The target is a phage late-transcription coactivator: MNSKEFSLIIEDIVKRHKDMSYVDAIVKYCEENTIEVETTARLITKQLKEKIQHQSAQLNLLKGGKPGVLP

The starting nanobody, numbered sequentially along its chain, is: QVKLEESGGGLVQAGGSLRLSCAASERTYGLLIDAWFRQAPGAEREFVAVINVLFLDTYYADSVKGRFTISRDNAKVTVYLQMNNLKREDTAVYFCAVGRSYRLSVRPEGYDYWGQGTQVTVSS

Predicted complex (target, then binder):
């Protein structure tokens, strides 16, 4: 499996499950396939990483940021 | 639930090295950050280092930068703290912690599971 295929799988999971974050989708995929989450790190494209970071930043804005949590 | 067990602590001379390990009793796929904290007698628990499992981003307390390295085993569910050039002020009980957020946290409140601690004592 390459990173393009992985991205399509994760996007499909997010599309089919309302309110699921990209991180949640990665965890779901790993759980369903009995895969260690860290082994997927090399499959995460720059674009997918940016989407994950954007979602995290958006959550911080809604909650007003948490002390001691790094970007 | 998840149980964390630290090992590798002990007595070491100043300037020496130790490697701490933290093993989890079982894998949970929602735990995305691993951290080390420490607590000296009469002090509050303080942050040492944290790693994210997805991107392997790390962050260190200023007092340990360049001397300590946090890492994960590719095999699974084991996090390490390599401690080099140890100093007397590093003497403390060291705790591993794991949390659900993939974002790095320097606060204890960011972590859901804690080990019981392992003693590190640095002598002259």
């Amino acid at each position: 499996m390459n990173s393009k295929e992985f991205s399509l799988i994760i996007e499909d999971i997010v599309k089919r499950h309302k309110d699921m974050s990209y991180v949640d989708a990665i965890v779901k995929y790993c759980e369903e396939n009995t895969i260690e989450v860290e082994t997927t790190a090399r499959l995460i494209t720059k674009q997918l990483k940016e989407k994950i970071q954007h979602q995290s930043a958006q959550l911080n804005l809604l909650k007003g940021g948490k002390p001691g949590v790094l970007p | 639930q998840v149980k964390l067990e630290e090992s590798g602590g002990g007595l070491v001379q100043a300037g020496g090295s130790l490697r701490l390990s933290c093993a989890a009793s079982e894998r949970t796929y929602g735990l995305l950050i691993d951290a080390w904290f420490r607590q000296a007698p009469g002090a509050e628990r303080e942050f040492v280092a944290v790693i994210n499992v997805l991107f392997l981003d790390t962050y260190y307390a200023d007092s340990v930068k360049g001397r300590f390295t946090i890492s994960r085993d590719n095999a699974k569910v084991t996090v390490y703290l390599q401690m080099n050039n140890l100093k007397r002020e590093d003497t403390a009980v060291y705790f591993c912690a794991v949390g659900r957020s993939y974002r790095l946290s320097v606060r204890p409140e960011g972590y859901d599971y804690w080990g019981q601690g392992t003693q590190v004592t640095v002598s002259s």

All structures and outcomes here come from computation, not from experiment.

## Design 1: Three aromatic positions

Following Phe55Tyr + Tyr59Gly + Tyr102Phe, the predicted complex is far less stable. In the starting nanobody, Phe55 rests against target Ile44, Lys49 and Ile52, Tyr59 touches target Leu70, and Tyr102 hydrogen-bonds to target Ser56. The variant cannot be placed reliably, so the cost of each edit is unclear. The starting nanobody remains the baseline.

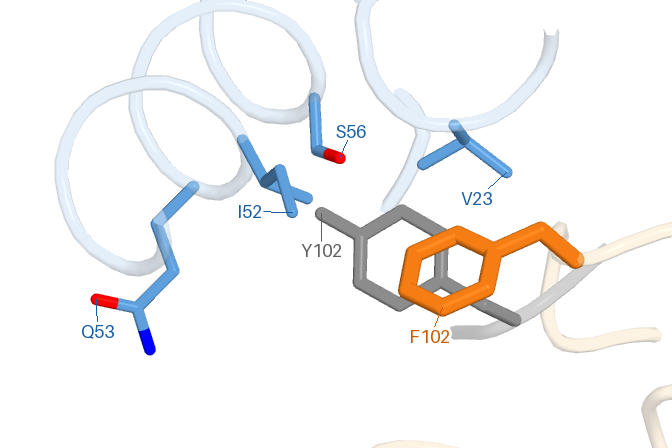
Tyr102Phe near target Val23, Ile52 and Ser56, with the old side chain gray, the new one orange and target residues blue. The close-ups each come from a single predicted structure, whose polar contacts are dashed; only those that persist from model to model count as bonds in the text.

## Design 2: Positions 29 and 105

With Tyr29Phe + Ser105Gly, predicted binding is about unchanged. The nanobody shifts, moving ring 29 from target Cys30 and Glu31 to Thr34, Ile35 and Glu36, while position 105 loses its faint contact. Gains elsewhere may offset losses in the nanobody's CDR3 loop. Neither edit is kept.

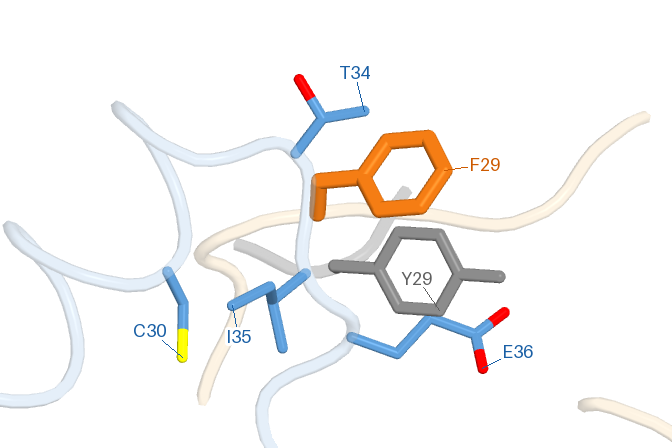
Tyr29Phe near target Thr34, Ile35 and Glu36, with the old binder overlaid on the new pose.

## Design 3: A hydroxyl at 55

Modelled binding for Phe55Tyr seems weaker than for the baseline, which stays. No dependable pose emerges, but the added hydroxyl may be unwelcome among the nonpolar side chains of target Ile44 and Ile52. Burying a polar group is costly unless it finds a hydrogen-bond partner.

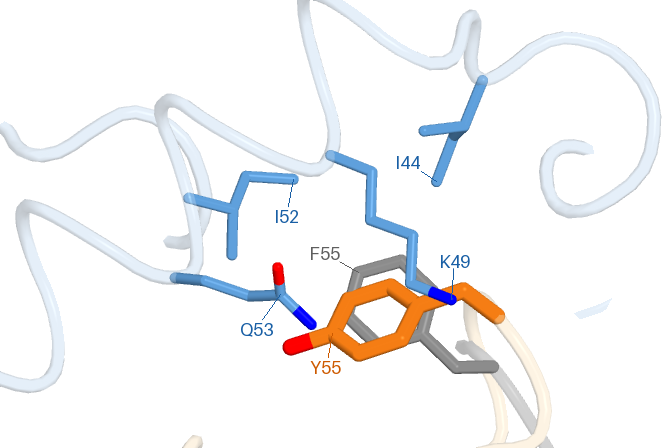
Phe55Tyr beside target Ile44, Lys49 and Ile52.

## Design 4: Two CDR1 edits

Following Tyr29Phe + Leu32Ile, the computed complex is less stable, and the pair is dropped. The pose is uncertain. Since Tyr29Phe is tolerated in design 2, suspicion falls on isoleucine, which branches closer to the backbone and may fit target Val27 and Val37 less well than leucine.

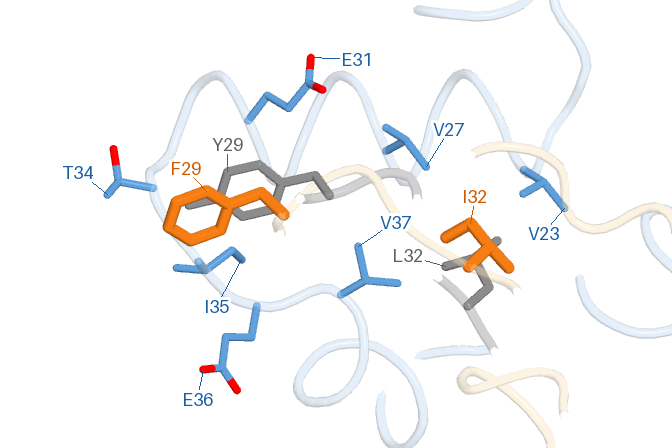
Tyr29Phe + Leu32Ile near target Val27, Glu31 and Val37.

## Design 5: Charges in CDR3

With Tyr102Asp + Leu104Lys + Val106Arg, predicted binding improves. These positions give up packing and hydrogen bonds with target Ser56, Leu70 and Gly68, leaving little direct contact. However, the nanobody shifts, bringing its Leu32 against target Val23 and its Val53 against target Val37 and Glu38. This repositioning may explain the gain. All three edits enter the baseline.

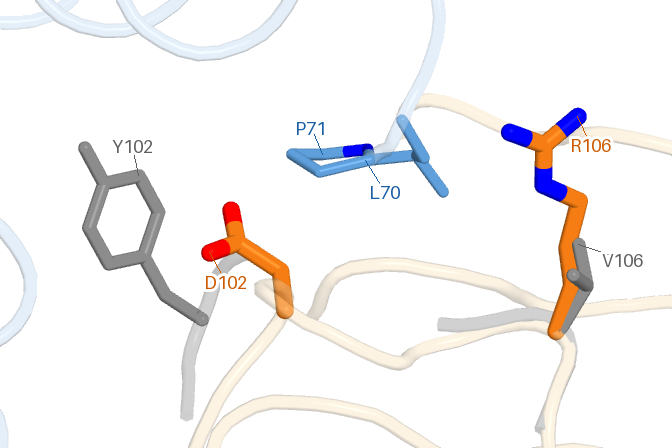
Tyr102Asp + Val106Arg near target Leu70 and Pro71, with the old binder overlaid on the new pose.

## Design 6: Tyrosine at 30

Computed binding for Gly30Tyr looks far weaker than for the baseline. The glycine lies close to target Val27, Cys30, Glu31, Ile35 and Val37, probably leaving little room for a ring. The variant has no trustworthy pose, and glycine stays.

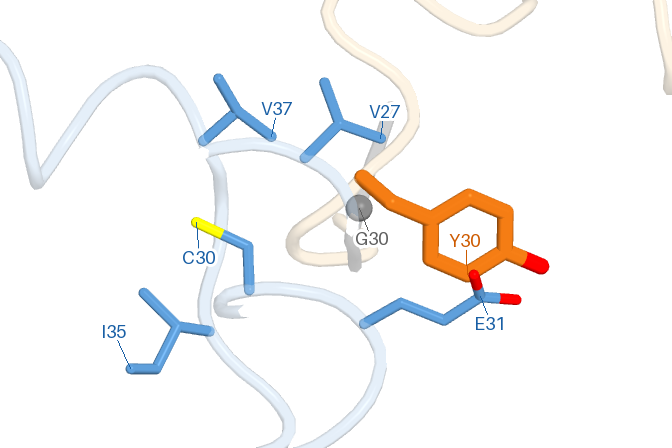
Gly30Tyr overlaid on the earlier pose, near target Cys30, Glu31 and Ile35.

## Design 7: Positions 31 and 50

Following Leu31Ile + Val50Tyr, the modelled complex is more stable, and both edits are kept. The contacts do not explain why: residue 31 only grazes target Val37 before and after, while Tyr50 loses valine's contact with target Leu70.

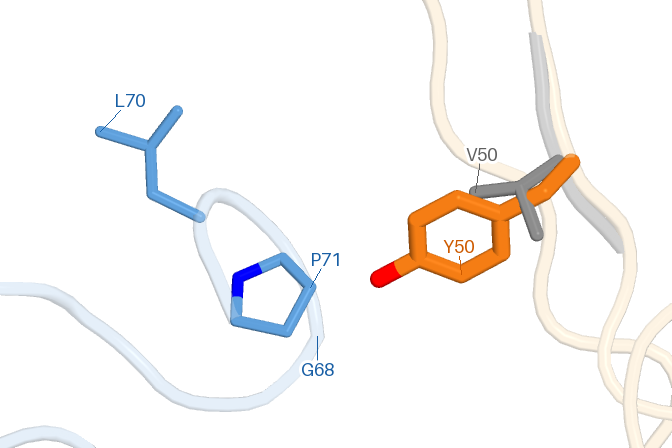
Val50Tyr near target Gly68, Leu70 and Pro71.

## Design 8: Positions 59 and 106

With Tyr59Met + Arg106Val, predicted binding holds roughly level. Residue 59 trades a hydrogen bond to the backbone of target Gly68 for contact with Gly64, and residue 106 moves from target Leu70 to Pro67. The target's tail seems to accept either arrangement. The baseline is unchanged.

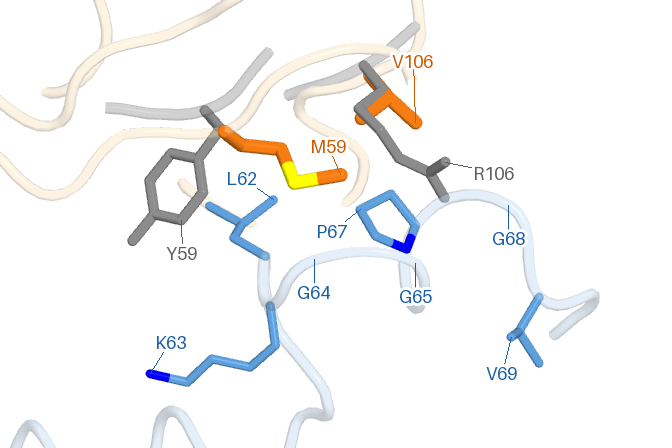
Tyr59Met + Arg106Val near target Gly64, Pro67 and Gly68.

## Design 9: Positions 27, 30 and 106

Modelled binding for Arg27His + Gly30Lys + Arg106Met seems far weaker, so the baseline stands. The edits remove the arginines that pair with target Glu36 and touch target Leu70. They also put a long side chain on residue 30, whose backbone hydrogen-bonds to target Ile35 in the baseline. Any of these could matter, and the new pose is unresolved.

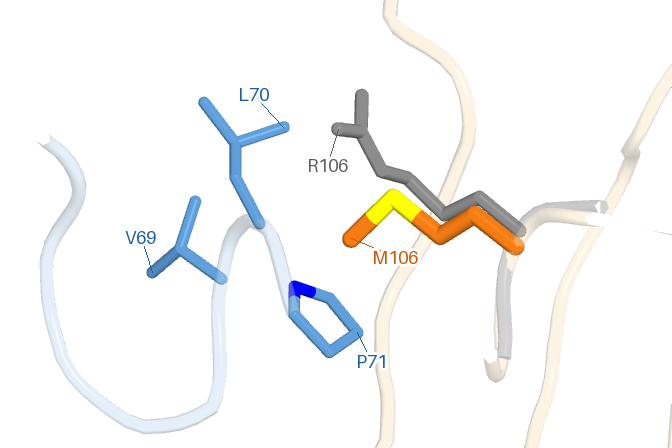
Arg106Met overlaid on the earlier pose, near target Val69, Leu70 and Pro71.

## Design 10: One edit per loop

Following Ile31Met + Val53Asn + Arg103Phe, the predicted complex is far less stable. Phe103 touches target Leu59 but forfeits arginine's salt bridge to target Asp24, and polar Asn53 only brushes target Val37 and Glu38. Both losses are plausible causes, while residue 31 remains peripheral. None of the edits is kept.

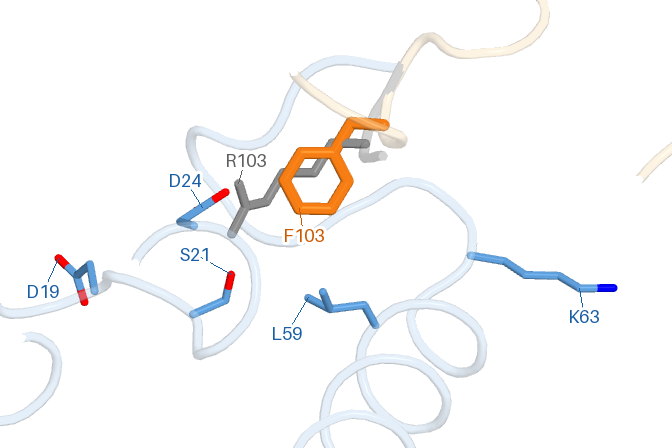
Arg103Phe near target Asp24 and Leu59.

## Design 11: Aspartates in CDR2

With Tyr50Asp + Phe55Asp, computed binding deteriorates sharply, and both edits are discarded. No reliable pose results. Tyr50 has no consistent contact to lose, so the likelier problem is replacing Phe55 with a small, charged group beside target Ile44 and Ile52.

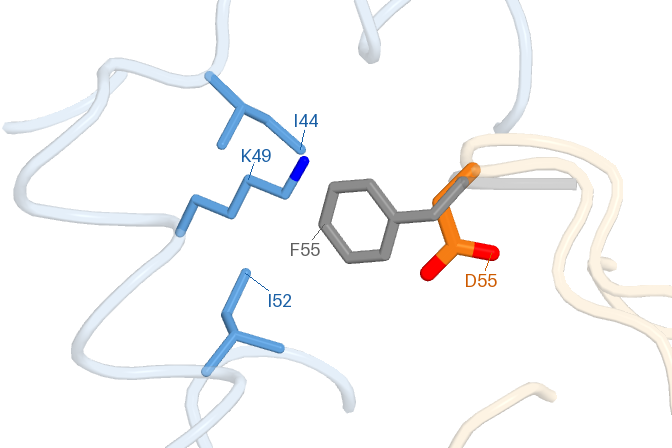
Phe55Asp overlaid on the earlier pose, beside target Ile44, Lys49 and Ile52.

## Design 12: Positions 32, 59 and 102

Predicted binding for Leu32Tyr + Tyr59Lys + Asp102Glu is far weaker than for the baseline, which stays. Tyrosine may be too bulky where Leu32 meets target Val23 and Val27, and lysine may not replace Tyr59's contacts with target Gly68 and Val69. With the pose uncertain, both explanations are tentative.

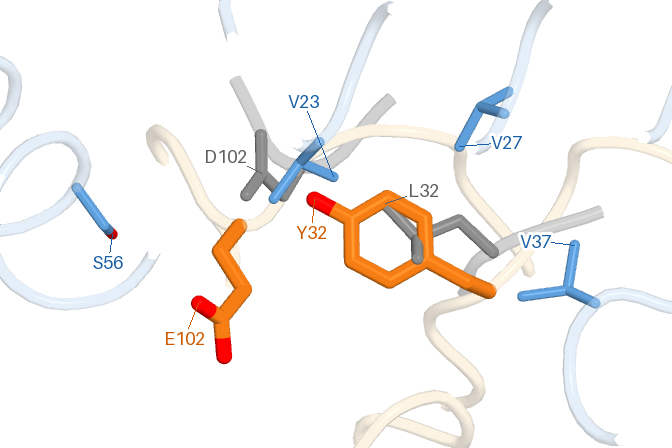
Leu32Tyr + Asp102Glu near target Val23, Val27 and Ser56.

## Design 13: Positions 32 and 53

Following Leu32Val + Val53Arg, the modelled complex is more stable. Arg53 gives up valine's contact with target Val37 but forms a salt bridge with neighbouring Glu38. Val32 still meets target Val23 and Val27 and adds Val37. The new charge pair is a likely contributor, and both edits carry forward.

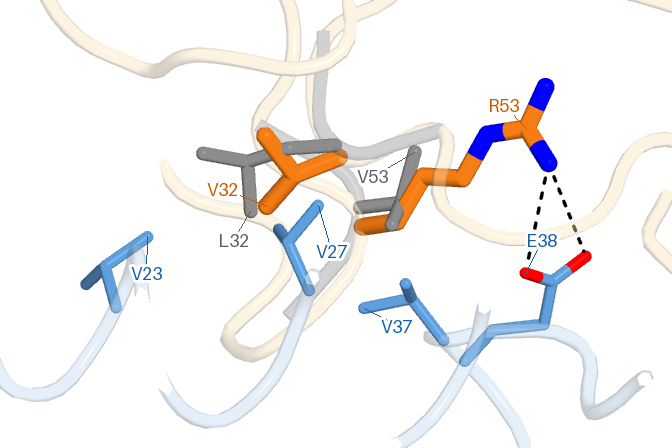
Leu32Val + Val53Arg near target Val23, Val27, Val37 and Glu38.

## Design 14: Revisiting 32

With Val32Leu, predicted binding improves, setting a new baseline. Leucine keeps target Val23 and Val27 but loses Val37. Meanwhile, the nanobody's Leu54 gains contact with target Ala41, and its Arg100 with target Glu31, suggesting better overall seating. This design differs from design 7 only by Val53Arg, which isolates the arginine's benefit.

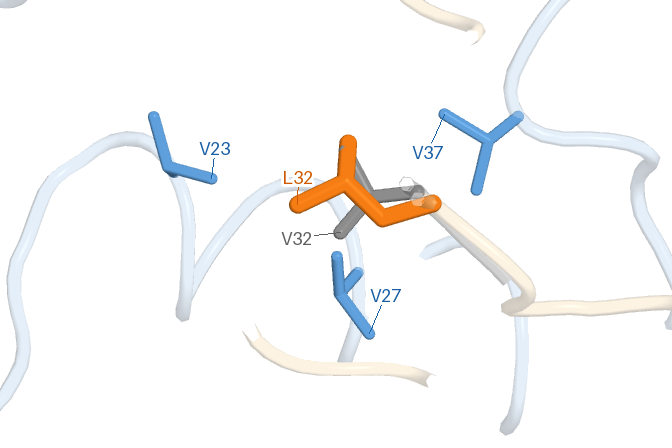
Val32Leu beside target Val23, Val27 and Val37.

## Design 15: Phenylalanine at 30

Computed binding for Gly30Phe seems weaker than for the baseline. The ring reaches target Glu31, but the backbone hydrogen bond to target Ile35 disappears, as does the packing of the nanobody's Arg100 against that glutamate. Bulk here apparently disrupts a close fit, so glycine stays.

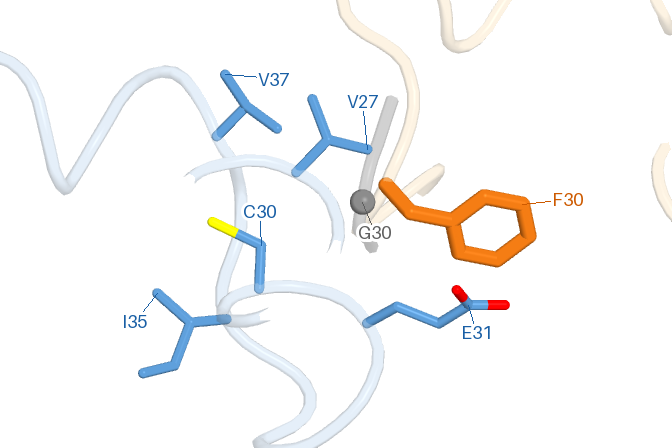
Gly30Phe near target Glu31 and Ile35.

## Design 16: Serine and methionine in CDR1

Following Tyr29Ser + Leu32Met, the predicted complex is far less stable. Ser29 still touches target Thr34 and Ile35 but no longer Glu36, while Met32 keeps leucine's partners and adds target Val37. Losing the ring's broad surface may be the main cost, though the edits are not separated. Both are dropped.

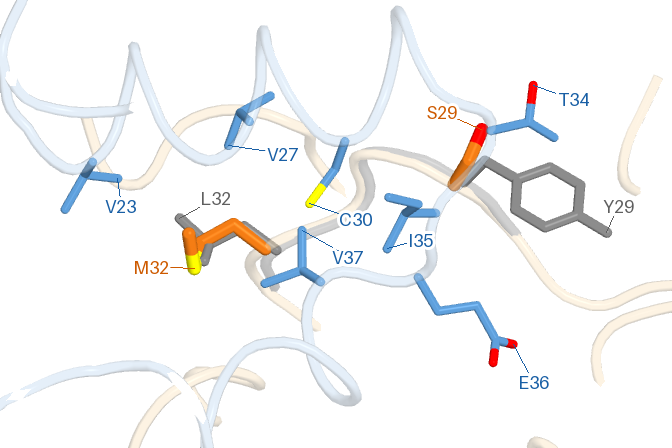
Tyr29Ser + Leu32Met near target Val27, Thr34, Glu36 and Val37.

## Design 17: Positions 54 and 100

With Leu54Phe + Arg100Leu, modelled binding falls steeply, and the baseline holds. Phenylalanine may overfill Leu54's place among target Val37, Ala41 and Ile44, and leucine cannot reproduce Arg100's salt bridge to target Glu31. There is no convincing pose to tell these apart.

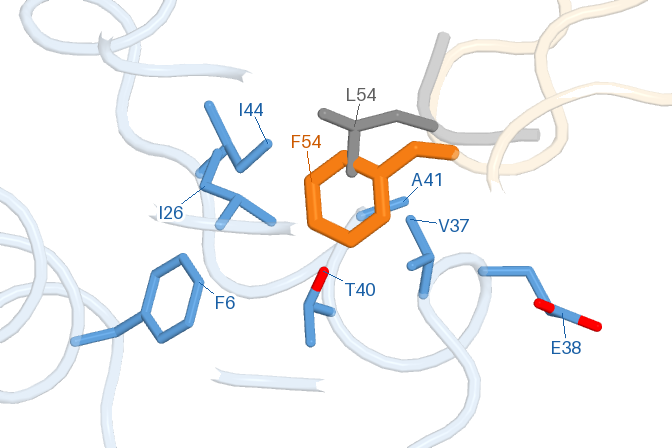
Leu54Phe overlaid on the earlier pose, near target Val37, Ala41 and Ile44.

## Design 18: Two phenylalanines

Predicted binding for Tyr29Phe + Asp102Phe looks weaker, so neither edit is kept. The contacts offer no clear reason. Phe29 retains target Thr34, Ile35 and Glu36, while Phe102 removes a negative charge near target Asp24 and rests against target Val23 and Pro71.

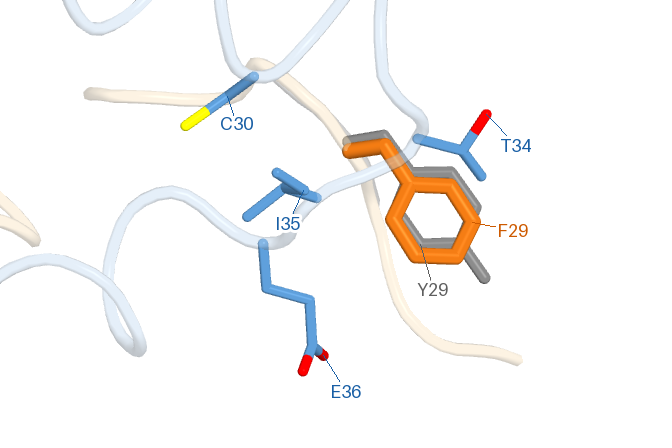
Tyr29Phe beside target Thr34, Ile35 and Glu36.

## Design 19: Positions 52 and 103

Following Asn52Tyr + Arg103Asn, the computed complex is far less stable, and the baseline stays. Tyr52 gains contact with target Leu70, but Asn103 loses the salt bridge to target Asp24. Together with design 10, this suggests that the bridge matters, although Arg103 is never edited alone.

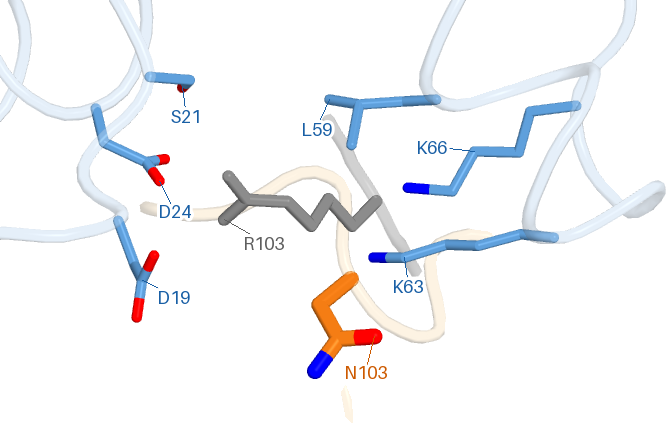
Arg103Asn near target Asp19, Ser21 and Asp24.

## What this target wants

The best is design 14, which carries Leu31Ile + Val50Tyr + Val53Arg + Tyr102Asp + Leu104Lys + Val106Arg and is predicted to bind far better than the start: QVKLEESGGGLVQAGGSLRLSCAASERTYGILIDAWFRQAPGAEREFVAYINRLFLDTYYADSVKGRFTISRDNAKVTVYLQMNNLKREDTAVYFCAVGRSDRKSRRPEGYDYWGQGTQVTVSS

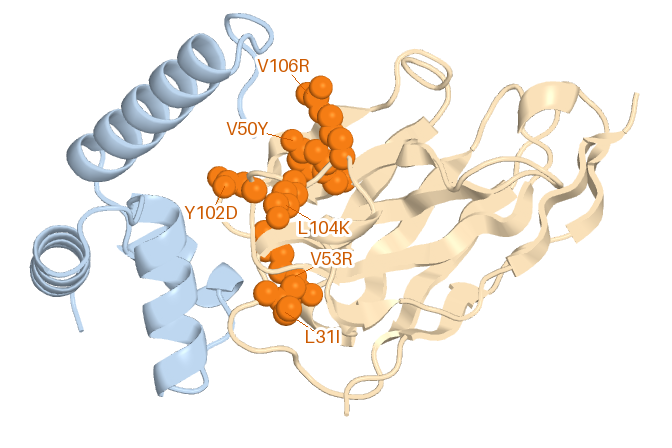
The final complex, with the target pale blue, the binder pale orange and side chains that differ from the start as orange spheres.

The predictions favor a hydrophobic centre with closely matched side chains: Leu32 against target Val23 and Val27, Leu54 against target Val37, Ala41 and Ile44, and Phe55 against target Ile44, Lys49 and Ile52. Beside it, they favor an aromatic ring at 29 and glycine at 30, whose backbone pairs with target Ile35.

Around that centre, they favor positive charges facing the target's acidic residues. The nanobody's Arg27 pairs with target Glu36, Arg53 and Arg72 with target Glu38, Arg100 with target Glu31, and Arg103 with target Asp24. Of these, only Arg53 has its benefit isolated. Contacts with the target's tail appear more negotiable.

The predictions disfavor bulk at nanobody position 30 and polar groups at 55. Less certainly, because the evidence comes from combined edits, they also disfavor rings at 32 or 54, a small residue at 29, and giving up a salt-bridging arginine.